Interviewer: What surface does this minibinder cover on its target, an RNA ligase domain-containing protein from Deinococcus?

Designer: A patch where a helix, a glycine-containing loop and an exposed strand meet. All structures and outcomes here are computed, and none has been checked by experiment.

Interviewer: The target sequence is: MDARRPLGHPAYGRIPHLPGSRAGADDEHLPRTLTPGPHDTVWVQEKLDGTNVAVARVGDDLIALNRAGYRARDSRRLQGRLFDAWVHHHAPRFLAVLQPGERLIGEWLLYAHGTHYHLPHEPFVALDLMRGHERTPLPDLHRRLRGGFVTPHLHAHGARDLAALHAACGHGGHGARTPPEGFIYRVERARRVLLVAKWVQPAYVTGAHFQDGEVVRPNVLRAEDDALLARLRGTLHSLA

The starting binder, our first template, is: MFFDEFPKKYFSPYEYYWYQMFVVIIMDELGFKTYEEAAEFLNKRLKENPENIELFKKEIKKAIENIDVEFFEELLEKIK

Folding the sequences together gives this model.
């Protein structure tokens, strides 16, 4: 057990690719034997291209984490430390949603990766509410959030030809000027999440080579979000 | 489709996320089989009574500020 992980495990696991998804050499695709059944519900969400993060509640304490489960406050990157400061600035919002032992998985959209966003909302998008390995079905997640956090734009209910859906979806729902990276498939049955998988469009340019490598490019934020993050950055500087 | 032009005309991009969240909840609570059926139910009420659009926006904002567990039941009753 890695003592530097407050939960003793990663905050969010890898999700497999759907068949036909663009994947790197080491990425996993779903086993061919796992297909949605006739009683399964499928939600097709927009795949966001930012930094996967989490907010865990332990007792009454909030812990901001990266995907791997390390503290965001200990990040060598400013965006991780800003995420931690942002979470604690908004602590009442997280405490209203989370029970002890739960964590909210999100996408932190401070910087561009493959997609450059002009965000119409704050730079945090809630993806999953988890306890242990269990995810929260989408209707229940929406009830738990009750408009307190933005979730990924919904593109469809039900299984779809994802290449066709992508060709028809335009720029998506989060202020990009290009079509989205892809989609997230949530497969649910009888009030359980059976599977979360991803589909990445075939032509998507990922990683450093479509973002000019080491060049950090911020997303365009709302003026109030810029103002808040500037204040939080100043606070972090004072504490260093 | 989820890219219905009606809600996009009246809701800002930010408000549209709450519209979708509410449609998913309506679908589950009222037993619609699809998102589209639930959206049509809501859209009809919004189209027929335009004051409901402003009420919807106001109640979503209030619920965000107060985290009210009974929000959706109250909103459904207010949308005529």
């Amino acid at each position: 057990m890695d003592a530097r992980r407050p939960l003793g495990h990663p905050a969010y696991g890898r999700i497999p690719h759907l068949p036909g998804s663009r994947a790197g050499a080491d990425d996993e695709h779903l086993p061919r034997t796992l297909t949605p059944g006739p009683h399964d519900t499928v939600w097709v969400q927009e795949k966001l291209d930012g930094t996967n993060v989490a907010v865990a509640r332990v007792g009454d304490d909030l812990i901001a984490l990266n995907r791997a489960g390390y503290r965001a406050r200990d990040s060598r990157r400013l965006q991780g430390r800003l995420f931690d400061a942002w979470v604690h600035h908004h602590a009442p919002r997280f405490l209203a949603v989370l029970q002890p032992g739960e964590r909210l998985i999100g996408e932190w959209l401070l910087y561009a990766h493959g997609t450059h966003y002009h965000l119409p909302h704050e730079p945090f998008v809630a993806l999953d509410l988890m306890r242990g390995h269990e995810r929260t079905p989408l209707p229940d997640l929406h009830r738990r959030l009750r408009g307190g956090f933005v979730t990924p734009h919904l593109h469809a209910h039900g299984a779809r030809d994802l290449a066709a859906l992508h060709a028809a979806c335009g720029h998506g729902g989060h202020g990009a000027r290009t079509p989205p990276e892809g989609f997230i498939y949530r497969v649910e049955r009888a009030r359980r999440v059976l599977l979360v998988a991803k589909w990445v469009q075939p032509a998507y340019v990922t990683g450093a080579h479509f973002q000019d490598g080491e060049v950090v490019r911020p997303n365009v934020l709302r003026a109030e979000d810029d103002a808040l993050l500037a204040r939080l950055r100043g606070t972090l500087h004072s504490l260093a | 489709m989820f890219f219905d032009e009606f809600p996009k005309k009246y809701f800002s991009p930010y408000e549209y996320y709450w519209y979708q969240m509410f449609v998913v909840i309506i679908m589950d609570e009222l037993g619609f089989k699809t998102y589209e059926e639930a959206a049509e139910f809501l859209n009809k009420r919004l189209k027929e009574n335009p004051e409901n659009i402003e009420l919807f926006k106001k109640e979503i904002k209030k619920a965000i500020e107060n985290i009210d567990v009974e929000f959706f039941e109250e909103l459904l009753e207010k949308i005529k």

Does Met27→Ala give better predicted affinity than the template?

Designer: No, far poorer. Binder Met27 lies against target Trp43 and His157, and with alanine the model finds no reliable placement. A methyl group probably cannot reach those rings.

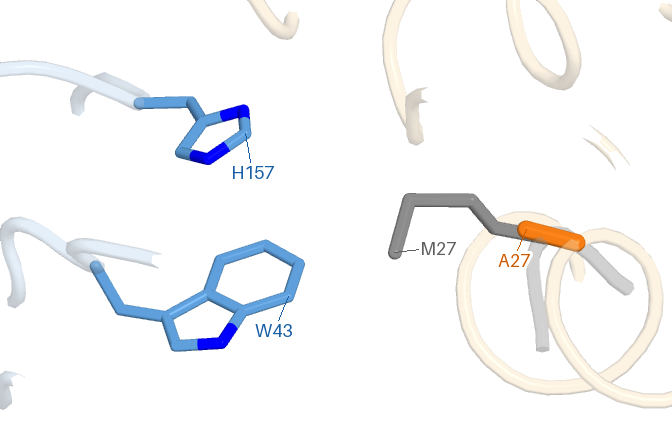
Met27→Ala beside target Trp43 and His157, with the old side chain gray, the new orange and target residues blue. These views use one predicted model apiece and draw its polar contacts as dashes; only those that persist from model to model count as bonds in the text.

Interviewer: Does predicted binding rise after Tyr17→Asn/Trp18→Arg?

Designer: Yes, it rises. Asn17 gives up tyrosine's contacts with target His121, His153 and His174, but hydrogen-bonds to the backbone of Thr151. Arg18 touches target Gly147 as tryptophan did and adds a backbone hydrogen bond. Polar groups seem to suit this loop, though neither mutation is isolated. This becomes the template.

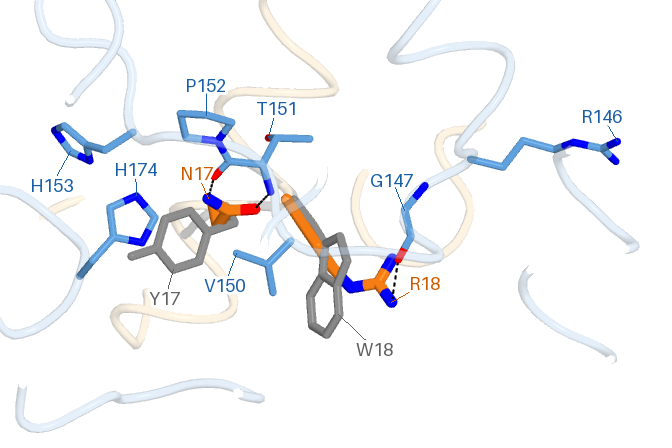
Tyr17→Asn/Trp18→Arg near target Gly147, Val150 and Thr151.

Interviewer: Is Arg18→Gly a stronger binder in the model, weaker, or no change?

Designer: Much weaker, with no dependable pose. Glycine has no side chain to reach target Gly147, and may also loosen the binder's helix.

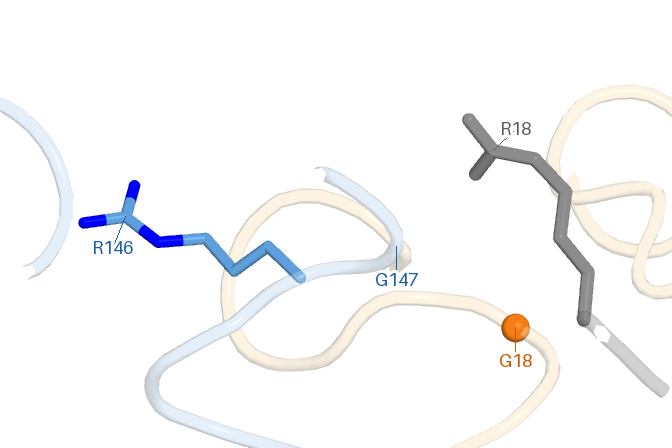
Arg18→Gly overlaid on the template's pose, with target Arg146 and Gly147.

Interviewer: I'm curious whether Val24→Phe leaves the target bound more firmly.

Designer: Far less firmly, by prediction. Binder Val24 sits among target Trp43, Leu138, Pro139 and His142. Phenylalanine also reaches Leu154, but the binder shifts, losing contacts at Pro13, Arg18 and Met21. The ring seems too large.

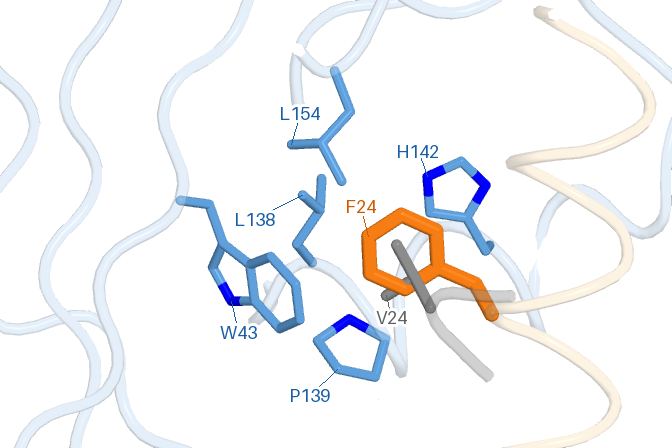
Val24→Phe among target Trp43, Leu138, Pro139, His142 and Leu154.

Interviewer: With Arg18→Lys/Gln20→Leu/Glu29→Val, would the modelled hold be firmer?

Designer: No, far looser, and the placement is uncertain. Leucine cannot make Gln20's hydrogen bond to the backbone of target Leu154, valine cannot make Glu29's salt bridge to target Arg143, and lysine may not replace arginine at Gly147. Any could matter.

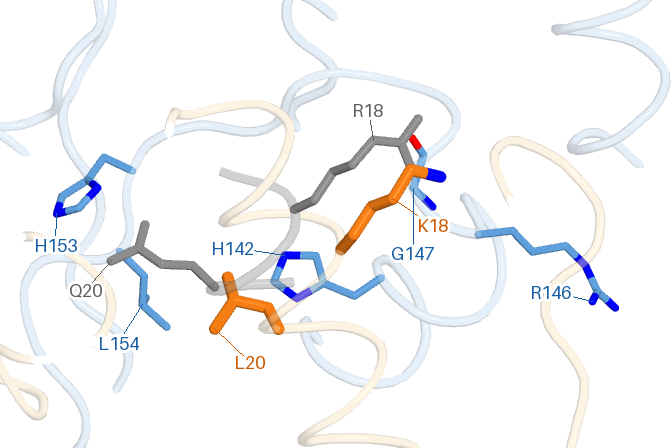
Gln20→Leu and Arg18→Lys near target Gly147 and Leu154.

Interviewer: If I order Gln20→Arg/Val24→Gln, should I expect better or worse binding?

Designer: Much worse, with no convincing complex predicted. Arginine may be too long to bond with target Leu154 as Gln20 does, and glutamine puts a polar group into Val24's largely hydrophobic site.

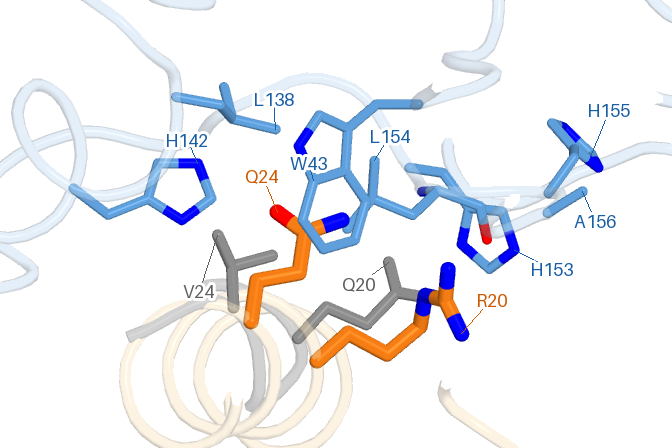
Gln20→Arg/Val24→Gln overlaid on the template's pose, near target Trp43, His142 and Leu154.

Interviewer: Does Gln20→Asn/Tyr35→Leu improve the computed affinity?

Designer: No, it is far poorer. Yet Asn20 keeps the hydrogen bond to target Leu154, and Leu35 still meets target His157 while adding neighbors. Binder Tyr14 loses target Val150, but the contacts hardly explain so large a drop.

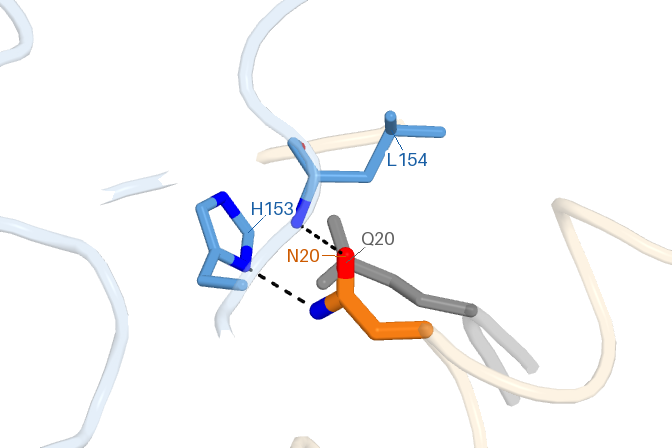
Gln20→Asn beside target His153 and Leu154.

Interviewer: Does modelled binding go up after Phe3→Tyr/Asp28→Ala?

Designer: Yes, it goes up, and this variant becomes the template. Ala28 still rests on target Pro139. It loses salt bridges to target Arg143 and Arg191, but also removes a negative charge near Asp140, which may be a worthwhile trade. Position 3 has no stable contact either way, although binder Met1 and Phe2 gain some, so either mutation could be responsible.

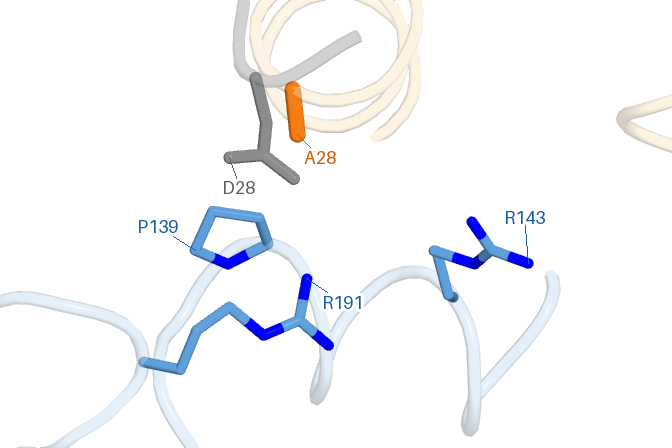
Asp28→Ala beside target Pro139, Arg143 and Arg191.

Interviewer: Where do the predictions put Arg18→Ser/Ala28→Glu: stronger, weaker or unchanged?

Designer: Much weaker, without a settled pose. Serine is probably too short to reach target Gly147, and glutamate returns negative charge to the neighborhood of Asp140.

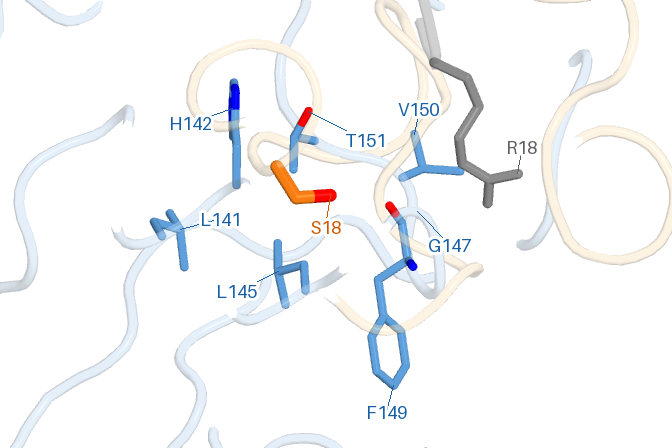
Arg18→Ser overlaid on the template's pose, near target Gly147, Phe149 and Val150.

Interviewer: Does Tyr16→Asn leave the target more firmly bound?

Designer: No, much less firmly in the model, which cannot place the binder with confidence. Binder Tyr16 lies against target His153, and a small amide presumably cannot replace that broad aromatic surface.

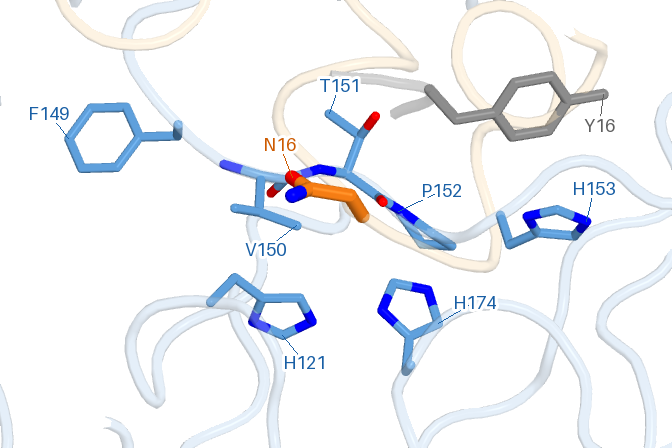
Tyr16→Asn overlaid on the template's pose, near target Pro152 and His153.

Interviewer: Would Arg18→Trp/Met27→Gln tighten the predicted grip?

Designer: No, it loosens greatly, and the binder sits differently. Trp18 moves from target Gly147 to Pro139 and Arg143, while Gln27 leaves Trp43 and His157 and only grazes Ala156 and Arg160. The starting binder accommodates Trp18, so I suspect the loss of methionine, without being able to separate the two.

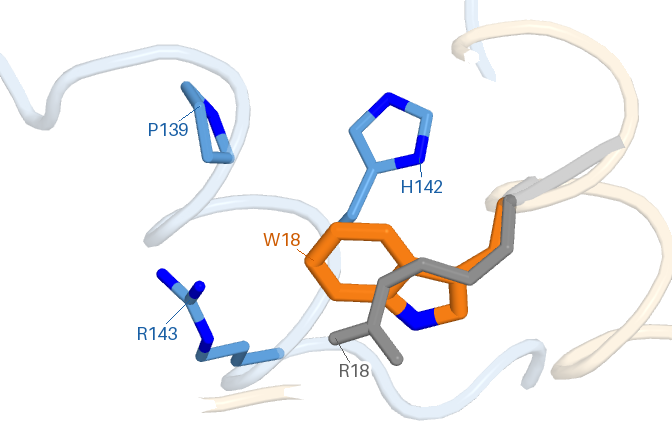
Arg18→Trp near target Pro139, His142 and Arg143, with the old binder overlaid on the new pose.

Interviewer: Suppose I order Ile67→Gly. Is it expected to bind better or worse?

Designer: Better, and it is the new template. Ile67, in a binder loop, has no lasting contact, and glycine merely brushes target Ala96. Elsewhere, binder Met1 gains a backbone hydrogen bond with target His155, and Glu29 settles against Arg143. Loop flexibility may help indirectly.

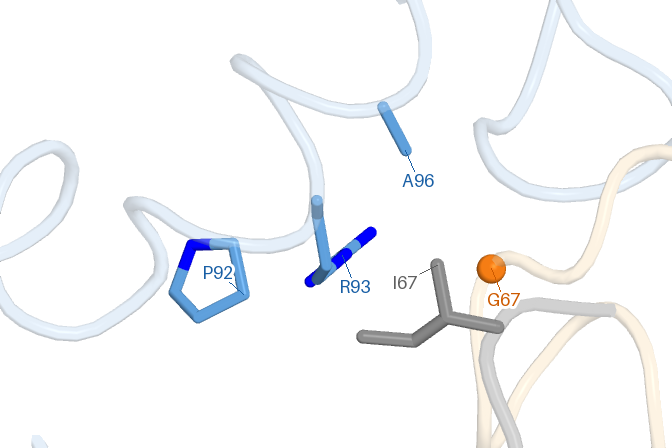
Ile67→Gly near target Pro92, Arg93 and Ala96.

Interviewer: Does Arg18→Gln/Phe72→Tyr/Glu73→Asp give better predicted affinity?

Designer: No, about equal, so the template stays. Gln18 hydrogen-bonds to the backbone of target Phe149 instead of Gly147. Tyr72 largely loses phenylalanine's packing on target Arg146 and Gly147, while Asp73 gains a salt bridge to Arg143. These may cancel out.

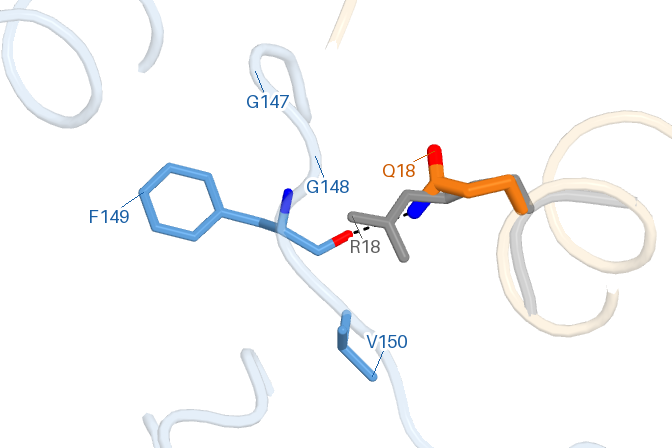
Arg18→Gln beside target Gly147, Gly148, Phe149 and Val150.

Interviewer: Does computed binding rise after Ala28→Ser/Glu59→Ala/Ile60→Val?

Designer: Yes, it rises, and all three carry forward. Ser28 stays on target Pro139 and adds a hydrogen bond to Arg191 without bringing charge near Asp140. Position 59 has no steady contact, and Val60 only skims target Gly147. Binder Arg18, Ile64 and Glu73 also gain polar contacts, so serine is a plausible contributor but cannot take sole credit.

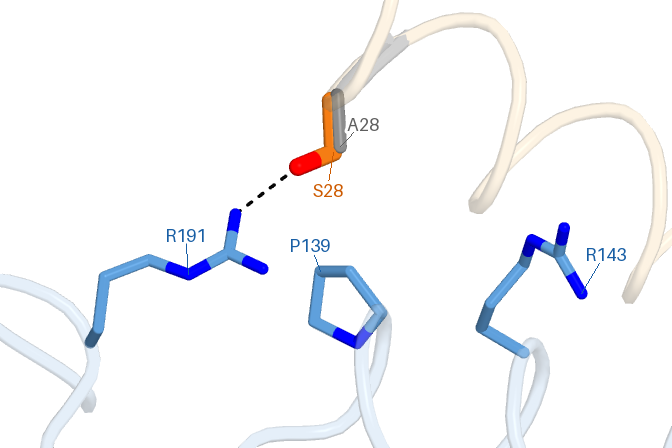
Ala28→Ser beside target Pro139, Arg143 and Arg191.

Interviewer: Is Met21→Tyr predicted to be stronger, weaker or no change?

Designer: No real change, and methionine stays. Tyrosine keeps target His142, trades Leu145 and Thr151 for Arg146 and Gly147, and hydrogen-bonds to the Gly147 backbone. Binder Arg18 loses its own bond there and finds Thr151, so the contacts seem simply redistributed.

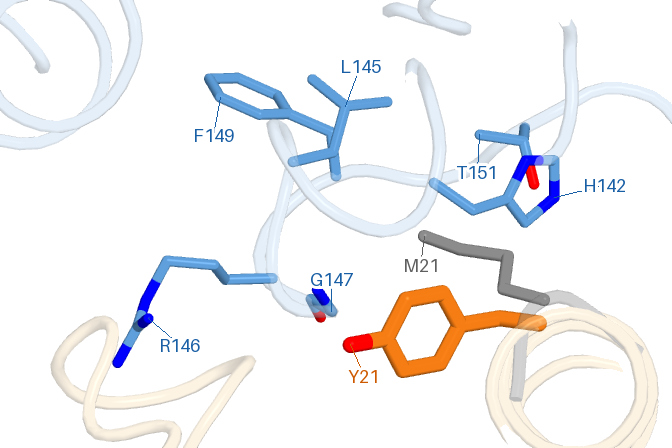
Met21→Tyr among target His142, Leu145, Arg146, Gly147 and Thr151.

Interviewer: I wonder whether Gln20→Tyr/Tyr35→His holds the target more firmly.

Designer: Far less firmly, the model suggests, and it offers no trustworthy pose. A bulky ring replaces the amide bonded to target Leu154, and histidine may cover target Trp43 and His157 less well than Tyr35 does.

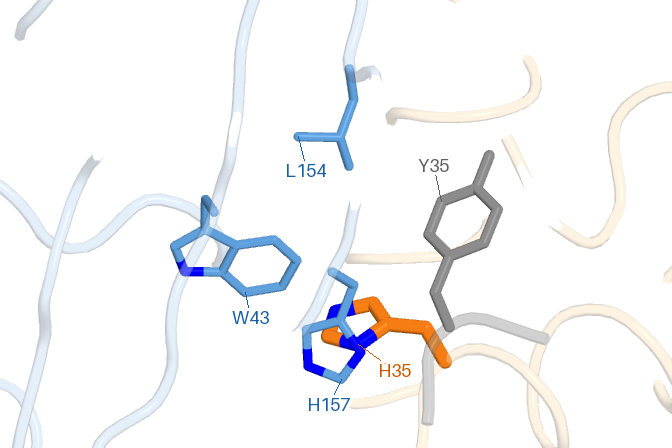
Tyr35→His beside target Trp43, Leu154 and His157.

Interviewer: Would the binder hold on better with Val24→His?

Designer: No, the predicted hold is far weaker, with no clear placement. Like phenylalanine, histidine probably crowds the space valine fills between target Trp43, Pro139 and His142, and it is polar too.

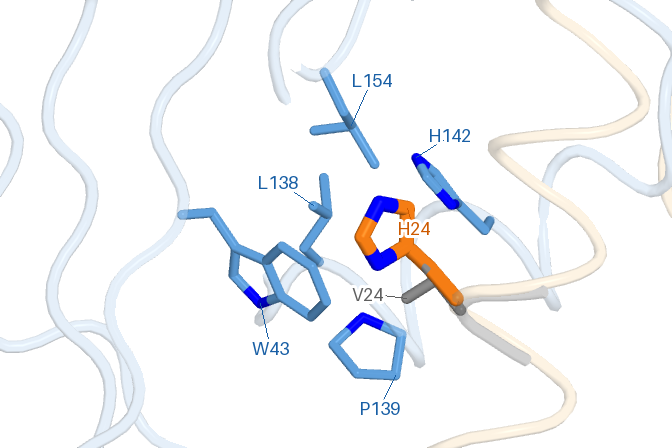
Val24→His overlaid on the template's pose, among target Trp43, Pro139 and His142.

Interviewer: And if I order Tyr14→Phe, is binding expected to improve or drop?

Designer: Neither, it's about the same, and tyrosine stays. Both rings lie against target His121 and Val150, so the hydroxyl appears dispensable.

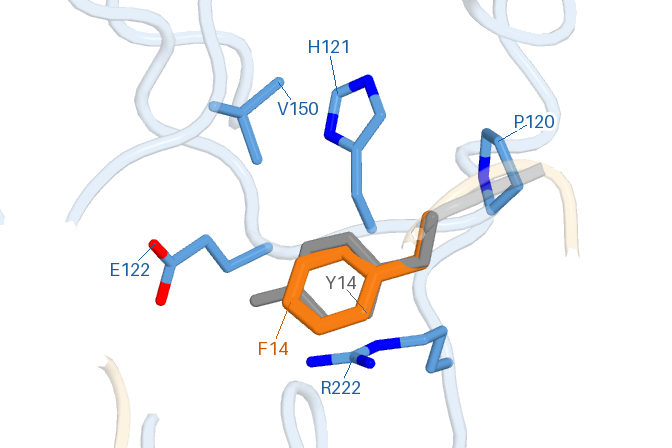
Tyr14→Phe beside target His121 and Val150.

Interviewer: Which design comes out best overall?

Designer: The template carrying Phe3→Tyr/Tyr17→Asn/Trp18→Arg/Asp28→Ser/Glu59→Ala/Ile60→Val/Ile67→Gly. It is predicted to bind far better than the start, with a confidently modelled interface.

Its sequence is: MFYDEFPKKYFSPYEYNRYQMFVVIIMSELGFKTYEEAAEFLNKRLKENPENIELFKKAVKKAIENGDVEFFEELLEKIK

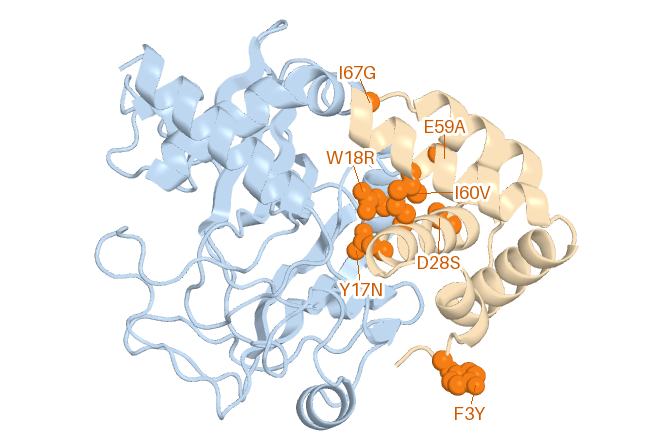
The whole final complex, target pale blue and binder pale orange, with side chains that differ from the start as orange spheres.

Interviewer: What does this target want from a binder?

Designer: The predictions favor one main helix with a closely fitted hydrophobic face. That means compact valine at binder position 24, long methionine at 27 against target Trp43 and His157, and aromatic rings at 16 and 14 against target His153 and His121. Position 21 accepts methionine or tyrosine.

Around that face, they favor side chains that hydrogen-bond to the target's backbone: Asn17, Gln20 and a long polar residue such as Arg18. A small neutral residue suits position 28, with glycine in the loop at 67. Glu29 and Glu73 pair with target Arg143, and Tyr35 adjoins Trp43 and His157. Much of this evidence comes from combined mutations, and Gln20 and Tyr35 never change alone.

The predictions argue against rings at 24, against cutting back 16, 18 or 27, and, less certainly, against replacing Gln20 or putting negative charge at 28.